Sequence edits in a nanobody against a clostridial Stage 0 sporulation protein A homolog

The target is the Stage 0 sporulation protein A homolog from Clostridia.

Target sequence: MEIIICDDNLSERSLMVDYILKWASEKHLEIQINTCKDWMELAAALEGREWDIVIVSLDGVRGLDTASSAQPLSRRLIWISDLDFGVQAYRMCVSYFFMKPVSCQKMQRALECALKGQGTT

Starting nanobody, numbered sequentially along the chain: QVQLQESGGGLVQAGGSLRLSCAASGGTISDYNMGWFRQAPGKEREFVAASSGDVGRTYYADSVRGRFTISRDNAKNTVYLEMNSLKPEDTAVYYCAALDVNIYRFRRPSAFDFWGQGTQVTVSS

Predicted structure:
Amino acid sequence: MEIIICDDNLSERSLMVDYILKWASEKHLEIQINTCKDWMELAAALEGREWDIVIVSLDGVRGLDTASSAQPLSRRLIWISDLDFGVQAYRMCVSYFFMKPVSCQKMQRALECALKGQGTT
Amino acid sequence: QVQLQESGGGLVQAGGSLRLSCAASGGTISDYNMGWFRQAPGKEREFVAASSGDVGRTYYADSVRGRFTISRDNAKNTVYLEMNSLKPEDTAVYYCAALDVNIYRFRRPSAFDFWGQGTQVTVSS
């Protein structure tokens, strides 16, 4: 399973990596997690290969712009924001949206919901 | 391109301690997730410990947790493995390895791009 996290907050990003590694261990999943800090790095990663999950966790309008650009290039997008972009996330058909702060429980729920095969039905 | 050199291996009694060093050149250790691996004769190379380059989080194999400590000295561009309460089953060649700081798959030797030459640790009873 291949996951990429786009977040420029090092402390927050490190916590997300730990939460995802813990979740993968409990599910007996082999996982690789890549990190990047902005749209330029994320776009390069999306062009180079497919990801099972893309996580955008940039604050404010940068997060909206990045999530909007990443959504058509992503199999499953999880969008995490400091602002309530719930309506925008719904309209964009992201796999899951939630507001900061990030917690282990919120991250686990997002991962499981995104992986339930949010179908093409 | 980073180059890695291990040192500090040797012969030690069971219950003893050793400190391994991994000096890096041609690159900065803060740009890498750093790992220690070991290989006993006739066995595959196995994960021992890792330290993330971003905030310095540490990860250990279950067999060494509580006995081994990985640490970094960014000023000396060096990674350490402090090994305490050594057992005969810790006898192996120990390798230092580096992986892009943005990649978290450090339990697999195949994920690492750069390797040291190894240092022998022998634990006698």

All structures and effects of edits are inferred from computational predictions, and none is measured.

The first candidate changes arginine 105 to asparagine and arginine 108 to lysine in the binder's CDR3 loop. Both arginines form salt bridges with target Glu30, and Arg105 also rests against target Gln32. Judged against the starting design, the predicted hold on the target is firmer. Asn105 stays against Gln32 and adds a hydrogen bond to it, while Lys108 only grazes Glu30. Pairing the two amides may help, although neither edit is tested alone. This candidate becomes the working design.

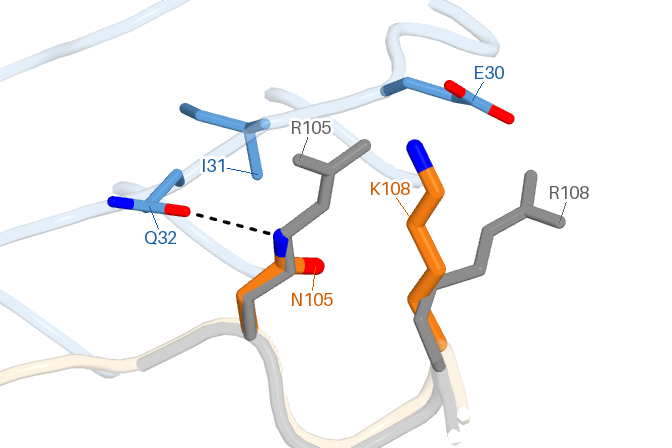
Arginine 105 to asparagine and arginine 108 to lysine beside target Glu30, Ile31 and Gln32, with old side chains gray, new ones orange and target residues blue. Throughout, dashed lines are the polar contacts of just the one model drawn; only those that persist from model to model count as bonds in the text.

The next candidate changes arginine 57 to tyrosine in CDR2, with asparagine 102 to tyrosine and isoleucine 103 to leucine in CDR3. Arg57 hydrogen-bonds to target Ser14 and pairs with Asp18, Asn102 hydrogen-bonds to target Thr35, and Ile103 touches target Gln32. The computed verdict is greatly reduced binding. The binder cannot be placed reliably, so contacts offer no explanation, and the edits are dropped.

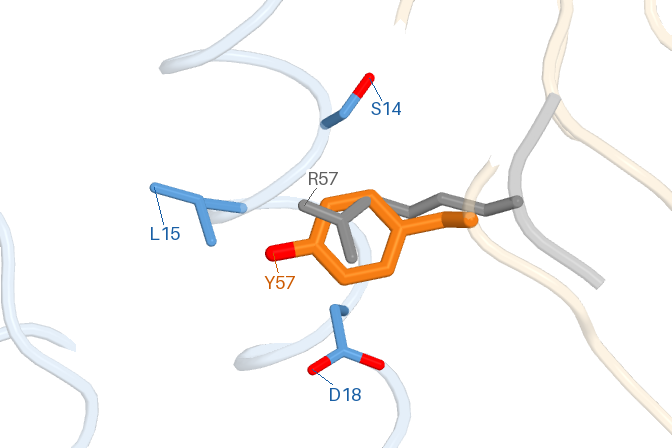
Arginine 57 to tyrosine, with target Ser14, Leu15 and Asp18.

Tyrosine 104 to asparagine alters a CDR3 residue that lies against target Val17, Ile33 and Thr35 and shares a backbone hydrogen bond with Ile33. Were the binder to take on this edit, the expected result would be a large loss of binding. No dependable binding geometry emerges. A small polar amide probably cannot cover this largely nonpolar patch between helix and strand, and Tyr104 stays.

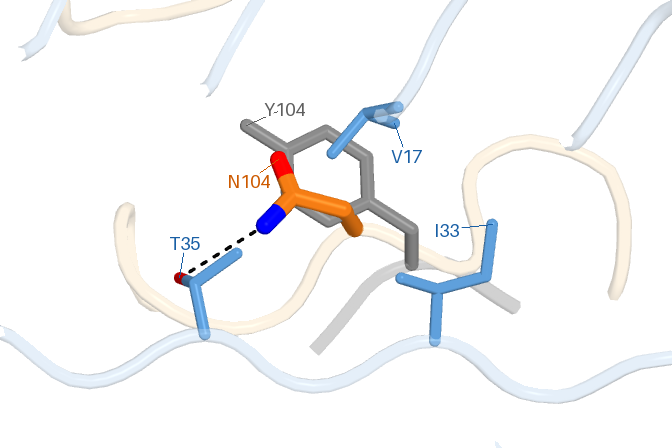
Tyrosine 104 to asparagine, with target Val17, Ile33 and Thr35.

Another candidate combines arginine 57 to histidine, tyrosine 59 to serine and asparagine 102 to threonine. On the target, Arg57 engages Ser14 and Asp18, its CDR2 neighbor Tyr59 hydrogen-bonds to Asp18 and leans on Leu21, and Asn102 holds Thr35. Predicted affinity falls far below that of the working design. The binding position becomes uncertain. Shortening both CDR2 side chains plausibly weakens their grip on the target helix, but no edit is isolated and none is kept.

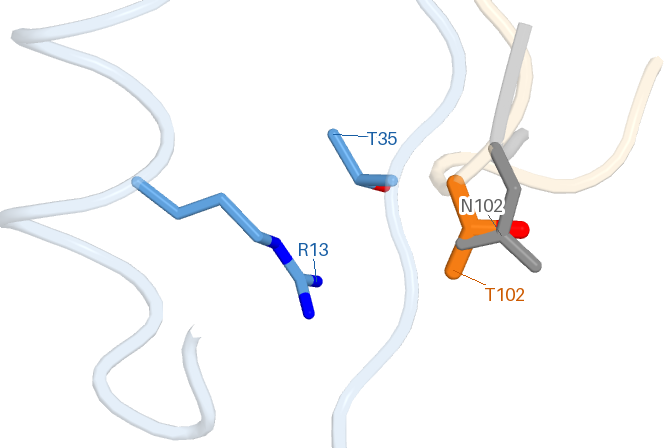
Asparagine 102 to threonine, with target Arg13 and Thr35.

Tyrosine 104 to phenylalanine removes the hydroxyl from the ring covering target Val17, Ile33 and Thr35. The resulting nanobody is modelled as a tighter binder than the working design. Phe104 preserves those contacts and the backbone bond to Ile33, and binder Val55 gains contact with target Ser14. The patch appears to suit a plain aromatic ring, perhaps because a hydroxyl is costly to bury. Phe104 is carried forward.

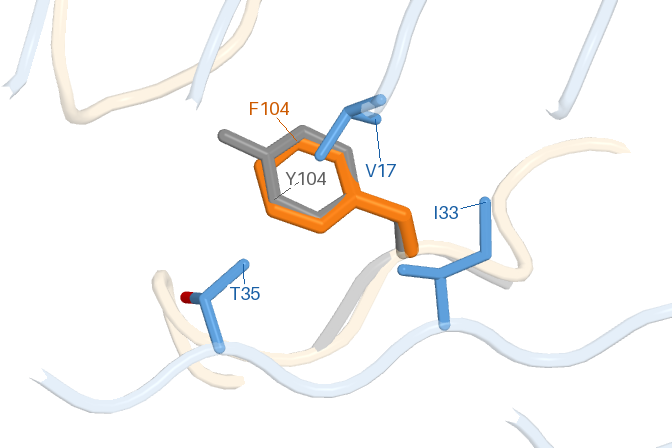
Tyrosine 104 to phenylalanine, with target Val17, Ile33 and Thr35.

Asparagine 102 to arginine replaces a residue that sits against target Thr35 and makes both backbone and side-chain hydrogen bonds with it. In the prediction, this edit leaves binding essentially as it was. Arg102 retains only the backbone bond, suggesting that the other contacts add little. The working design keeps Asn102.

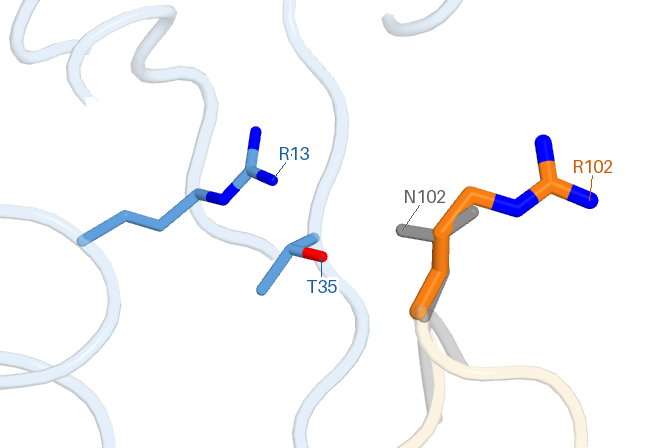
Asparagine 102 to arginine, with target Arg13 and Thr35.

Valine 55 to leucine in CDR2 comes with phenylalanine 104 to leucine and lysine 108 to histidine. In the working design, Val55 touches target Leu10 and Ser14, Phe104 covers the nonpolar patch, and Lys108 now forms a salt bridge with target Glu30. By comparison, the candidate's predicted hold is much looser. Its placement is too uncertain to assign contacts. Losing the aromatic ring or the positive charge could contribute, and all three edits are discarded.

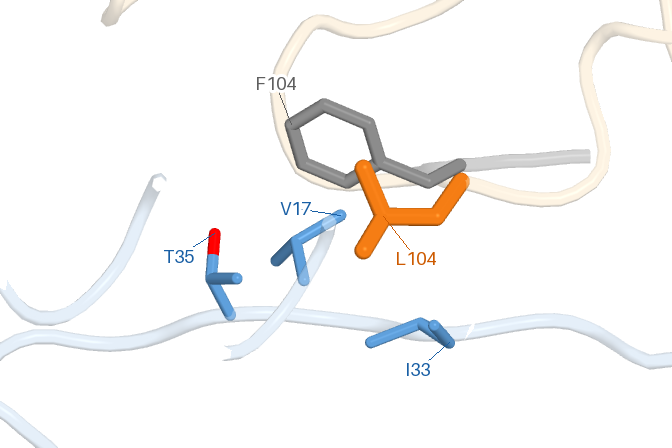
Phenylalanine 104 to leucine, overlaid on the earlier design's pose, with target Val17, Ile33 and Thr35.

The following candidate changes arginine 57 to threonine, tyrosine 59 to phenylalanine and phenylalanine 104 to alanine. Their target partners are Ser14 and Asp18 for Arg57, Leu21 for Tyr59, and Val17, Ile33 and Thr35 for Phe104. The predicted verdict is sharply reduced binding, with no reliable model of the complex. Alanine would leave much of the patch uncovered, although the CDR2 edits may share responsibility. The working design is unchanged.

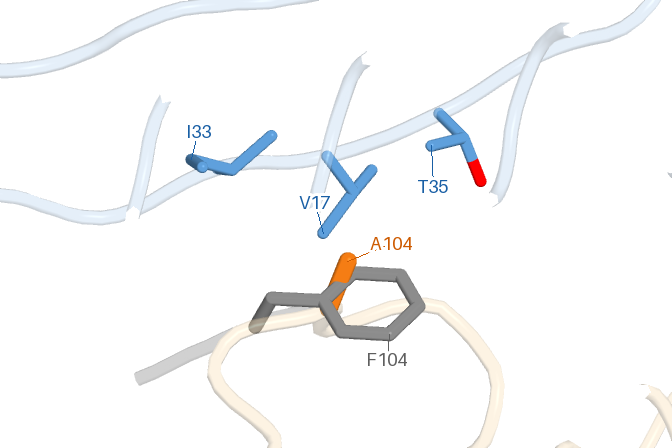
Phenylalanine 104 to alanine, with target Val17, Ile33 and Thr35.

Arginine 57 to glutamine, on its own, replaces the side chain that hydrogen-bonds to target Ser14 and lies against Asp18. Adopting it would be expected to weaken binding. Gln57 still touches Asp18 but loses the Ser14 bond, while binder Tyr59 gains a hydrogen bond to Asp18. Arginine's reach and positive charge probably suit this acidic spot better, and Arg57 is retained.

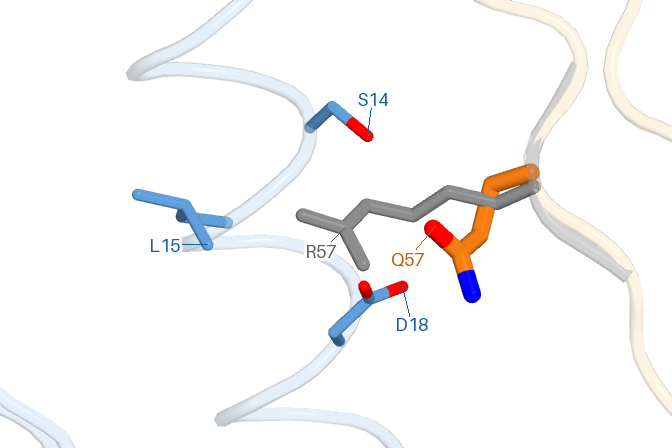
Arginine 57 to glutamine, with target Ser14, Leu15 and Asp18.

Tyrosine 59 to arginine exchanges the ring resting on target Leu21 for a flexible, charged side chain. Computed affinity falls steeply relative to the working design. Arg59 forms a salt bridge with target Asp18 and still reaches Leu21, but binder Val55 loses contact with target Ser14. The new charge pair apparently cannot replace the ring, and a second arginine near Arg57 may unsettle the loop. Tyr59 stays.

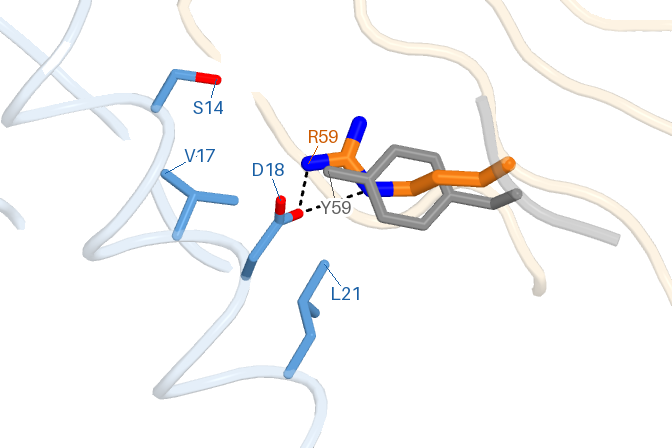
Tyrosine 59 to arginine, with target Ser14, Val17, Asp18 and Leu21.

Serine 52 to threonine in CDR2 is combined with asparagine 102 to arginine and lysine 108 to arginine. Ser52 has no consistent target contact, Asn102 bonds to target Thr35, and Lys108 pairs with target Glu30. The result is predicted to be a tighter binder than the working design. Thr52 likewise lacks a steady partner, Arg102 keeps only the backbone bond, Arg108 maintains the salt bridge, and binder Tyr59 gains a hydrogen bond to target Asp18. Since Arg102 alone makes little difference, an indirect effect of Thr52 on CDR2 or better pairing by Arg108 is plausible, though neither is isolated. All three edits enter the working design.

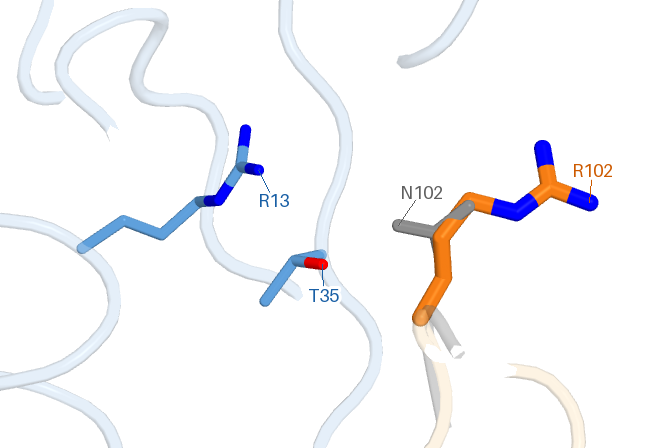
Asparagine 102 to arginine, shown near target Arg13 and Thr35.

The next candidate changes arginine 57 to leucine, arginine 102 to asparagine and phenylalanine 104 to tyrosine. Arg57 contacts target Ser14, Leu15 and Asp18, Arg102 bonds to the backbone of target Thr35, and Phe104 occupies the nonpolar patch. Together the edits greatly reduce modelled binding. Leu57 touches Asp18 without the salt bridge or the Ser14 bond, although binder Asp54 picks up a hydrogen bond to Ser14. Asn102 regains its extra bond to Thr35, and Tyr104 keeps the ring's contacts. The earlier single edits suggest that losing Arg57 and Phe104 both contribute. The candidate is set aside.

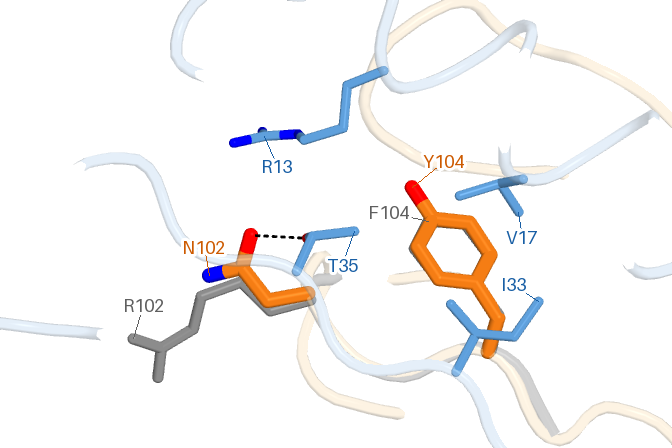
Phenylalanine 104 to tyrosine and arginine 102 to asparagine, with target Arg13, Val17, Ile33 and Thr35.

Tyrosine 59 to glycine, arginine 102 to serine and isoleucine 103 to valine are evaluated together. On the target, Tyr59 engages Asp18 and Leu21, Arg102 the Thr35 backbone, and Ile103 the neighboring strand residue Gln32. Against the working design, the predicted hold is far looser, and no trustworthy binding arrangement is found. Glycine removes the ring and may make CDR2 more flexible, but its effect cannot be separated from the others. None is adopted.

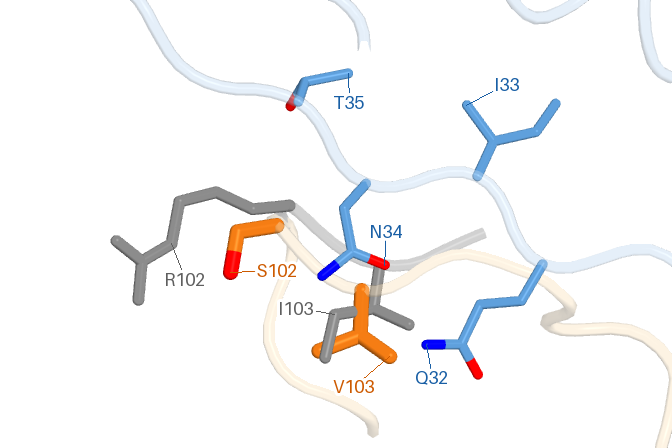
Arginine 102 to serine and isoleucine 103 to valine, overlaid on the earlier design's pose, with target Gln32, Ile33, Asn34 and Thr35.

Aspartate 54 to valine in CDR2 accompanies arginine 102 to histidine and arginine 108 to lysine. Asp54 only brushes target Leu10 and Ser14, Arg102 bonds to target Thr35, and Arg108 pairs with target Glu30. The computed verdict is much weaker binding. Val54 now rests on Leu10 while binder Val55 loses that contact, His102 keeps the backbone bond and lies against Thr35, and Lys108 preserves the salt bridge. These modest shifts do not explain so large a loss. The edits are dropped.

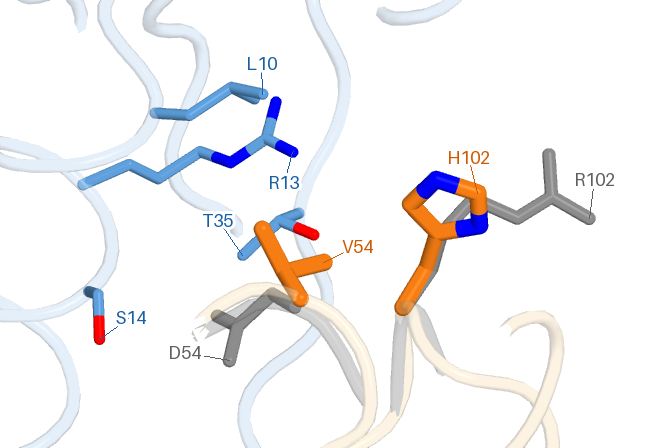
Arginine 102 to histidine and aspartate 54 to valine, with target Leu10, Arg13, Ser14 and Thr35.

Isoleucine 103 to glutamine replaces the branched nonpolar side chain lying against target Gln32. Were the binder to take it on, a large loss of binding would be expected. Gln103 makes only glancing contact with target Gln32, Ile33 and Asn34, and binder Asn105 loses its hydrogen bond to Gln32. Isoleucine favors an extended backbone and may keep CDR3 aligned with the target strand. Ile103 is retained.

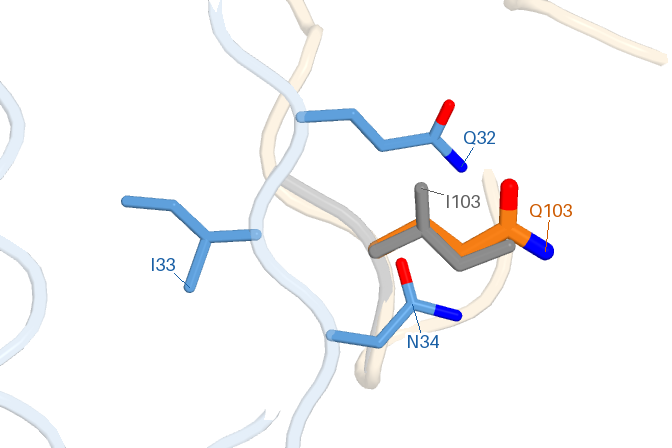
Isoleucine 103 to glutamine, with target Gln32, Ile33 and Asn34.

A further candidate changes arginine 57 to glycine, tyrosine 59 to phenylalanine and phenylalanine 104 to histidine. Arg57 and Tyr59 both bond to target Asp18, and Phe104 covers target Val17, Ile33 and Thr35. Predicted affinity drops far below the working design's, and the binder has no well-defined position. Removing both bonds to Asp18 while putting a more polar ring on the patch probably weakens two parts of the interface at once. These edits are not kept.

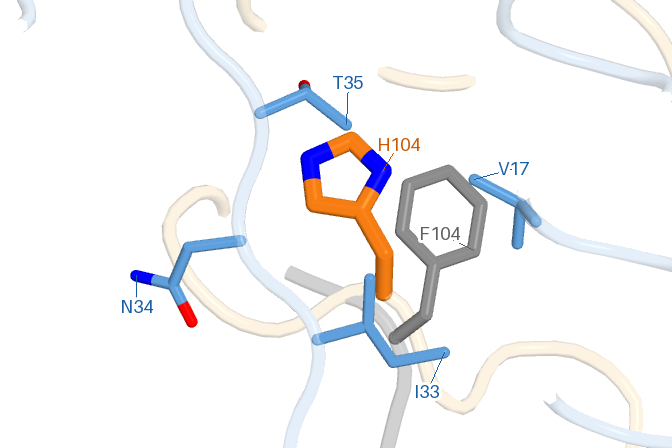
Phenylalanine 104 to histidine, with target Val17, Ile33, Asn34 and Thr35.

The best design overall carries serine 52 to threonine, asparagine 102 to arginine, tyrosine 104 to phenylalanine and arginine 105 to asparagine, with position 108 back at its original arginine. It is predicted to bind far better than the starting nanobody, and its interface is modelled with confidence.

Final sequence: QVQLQESGGGLVQAGGSLRLSCAASGGTISDYNMGWFRQAPGKEREFVAASTGDVGRTYYADSVRGRFTISRDNAKNTVYLEMNSLKPEDTAVYYCAALDVRIFNFRRPSAFDFWGQGTQVTVSS

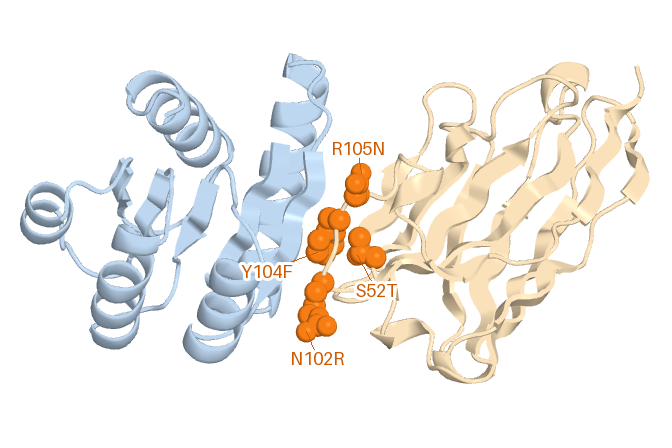
The whole final complex, with the target pale blue, the binder pale orange and side chains that differ from the start as orange spheres.

The predictions favor a binder that grips both the target's helix and the adjacent strand. On the helix, they favor long, positive Arg57 for target Ser14 and Asp18, and aromatic Tyr59 for target Asp18 and Leu21. Binder Val55 and Phe106 add nonpolar contact with target Leu10 and Leu21, respectively. Over target Val17, Ile33 and Thr35, position 104 does best with a nonpolar aromatic ring, phenylalanine ahead of tyrosine.

Along the strand, the favored binder sets branched Ile103 and the amide of Asn105 against target Gln32, with a positive residue at 108 facing target Glu30. Position 102 bonds through its backbone and accepts asparagine or arginine, while the contribution of Thr52 is unresolved. The predictions argue against a small polar residue at 104, glutamine at 103, removing the charge at 57, and trading the ring at 59 for an extra salt bridge.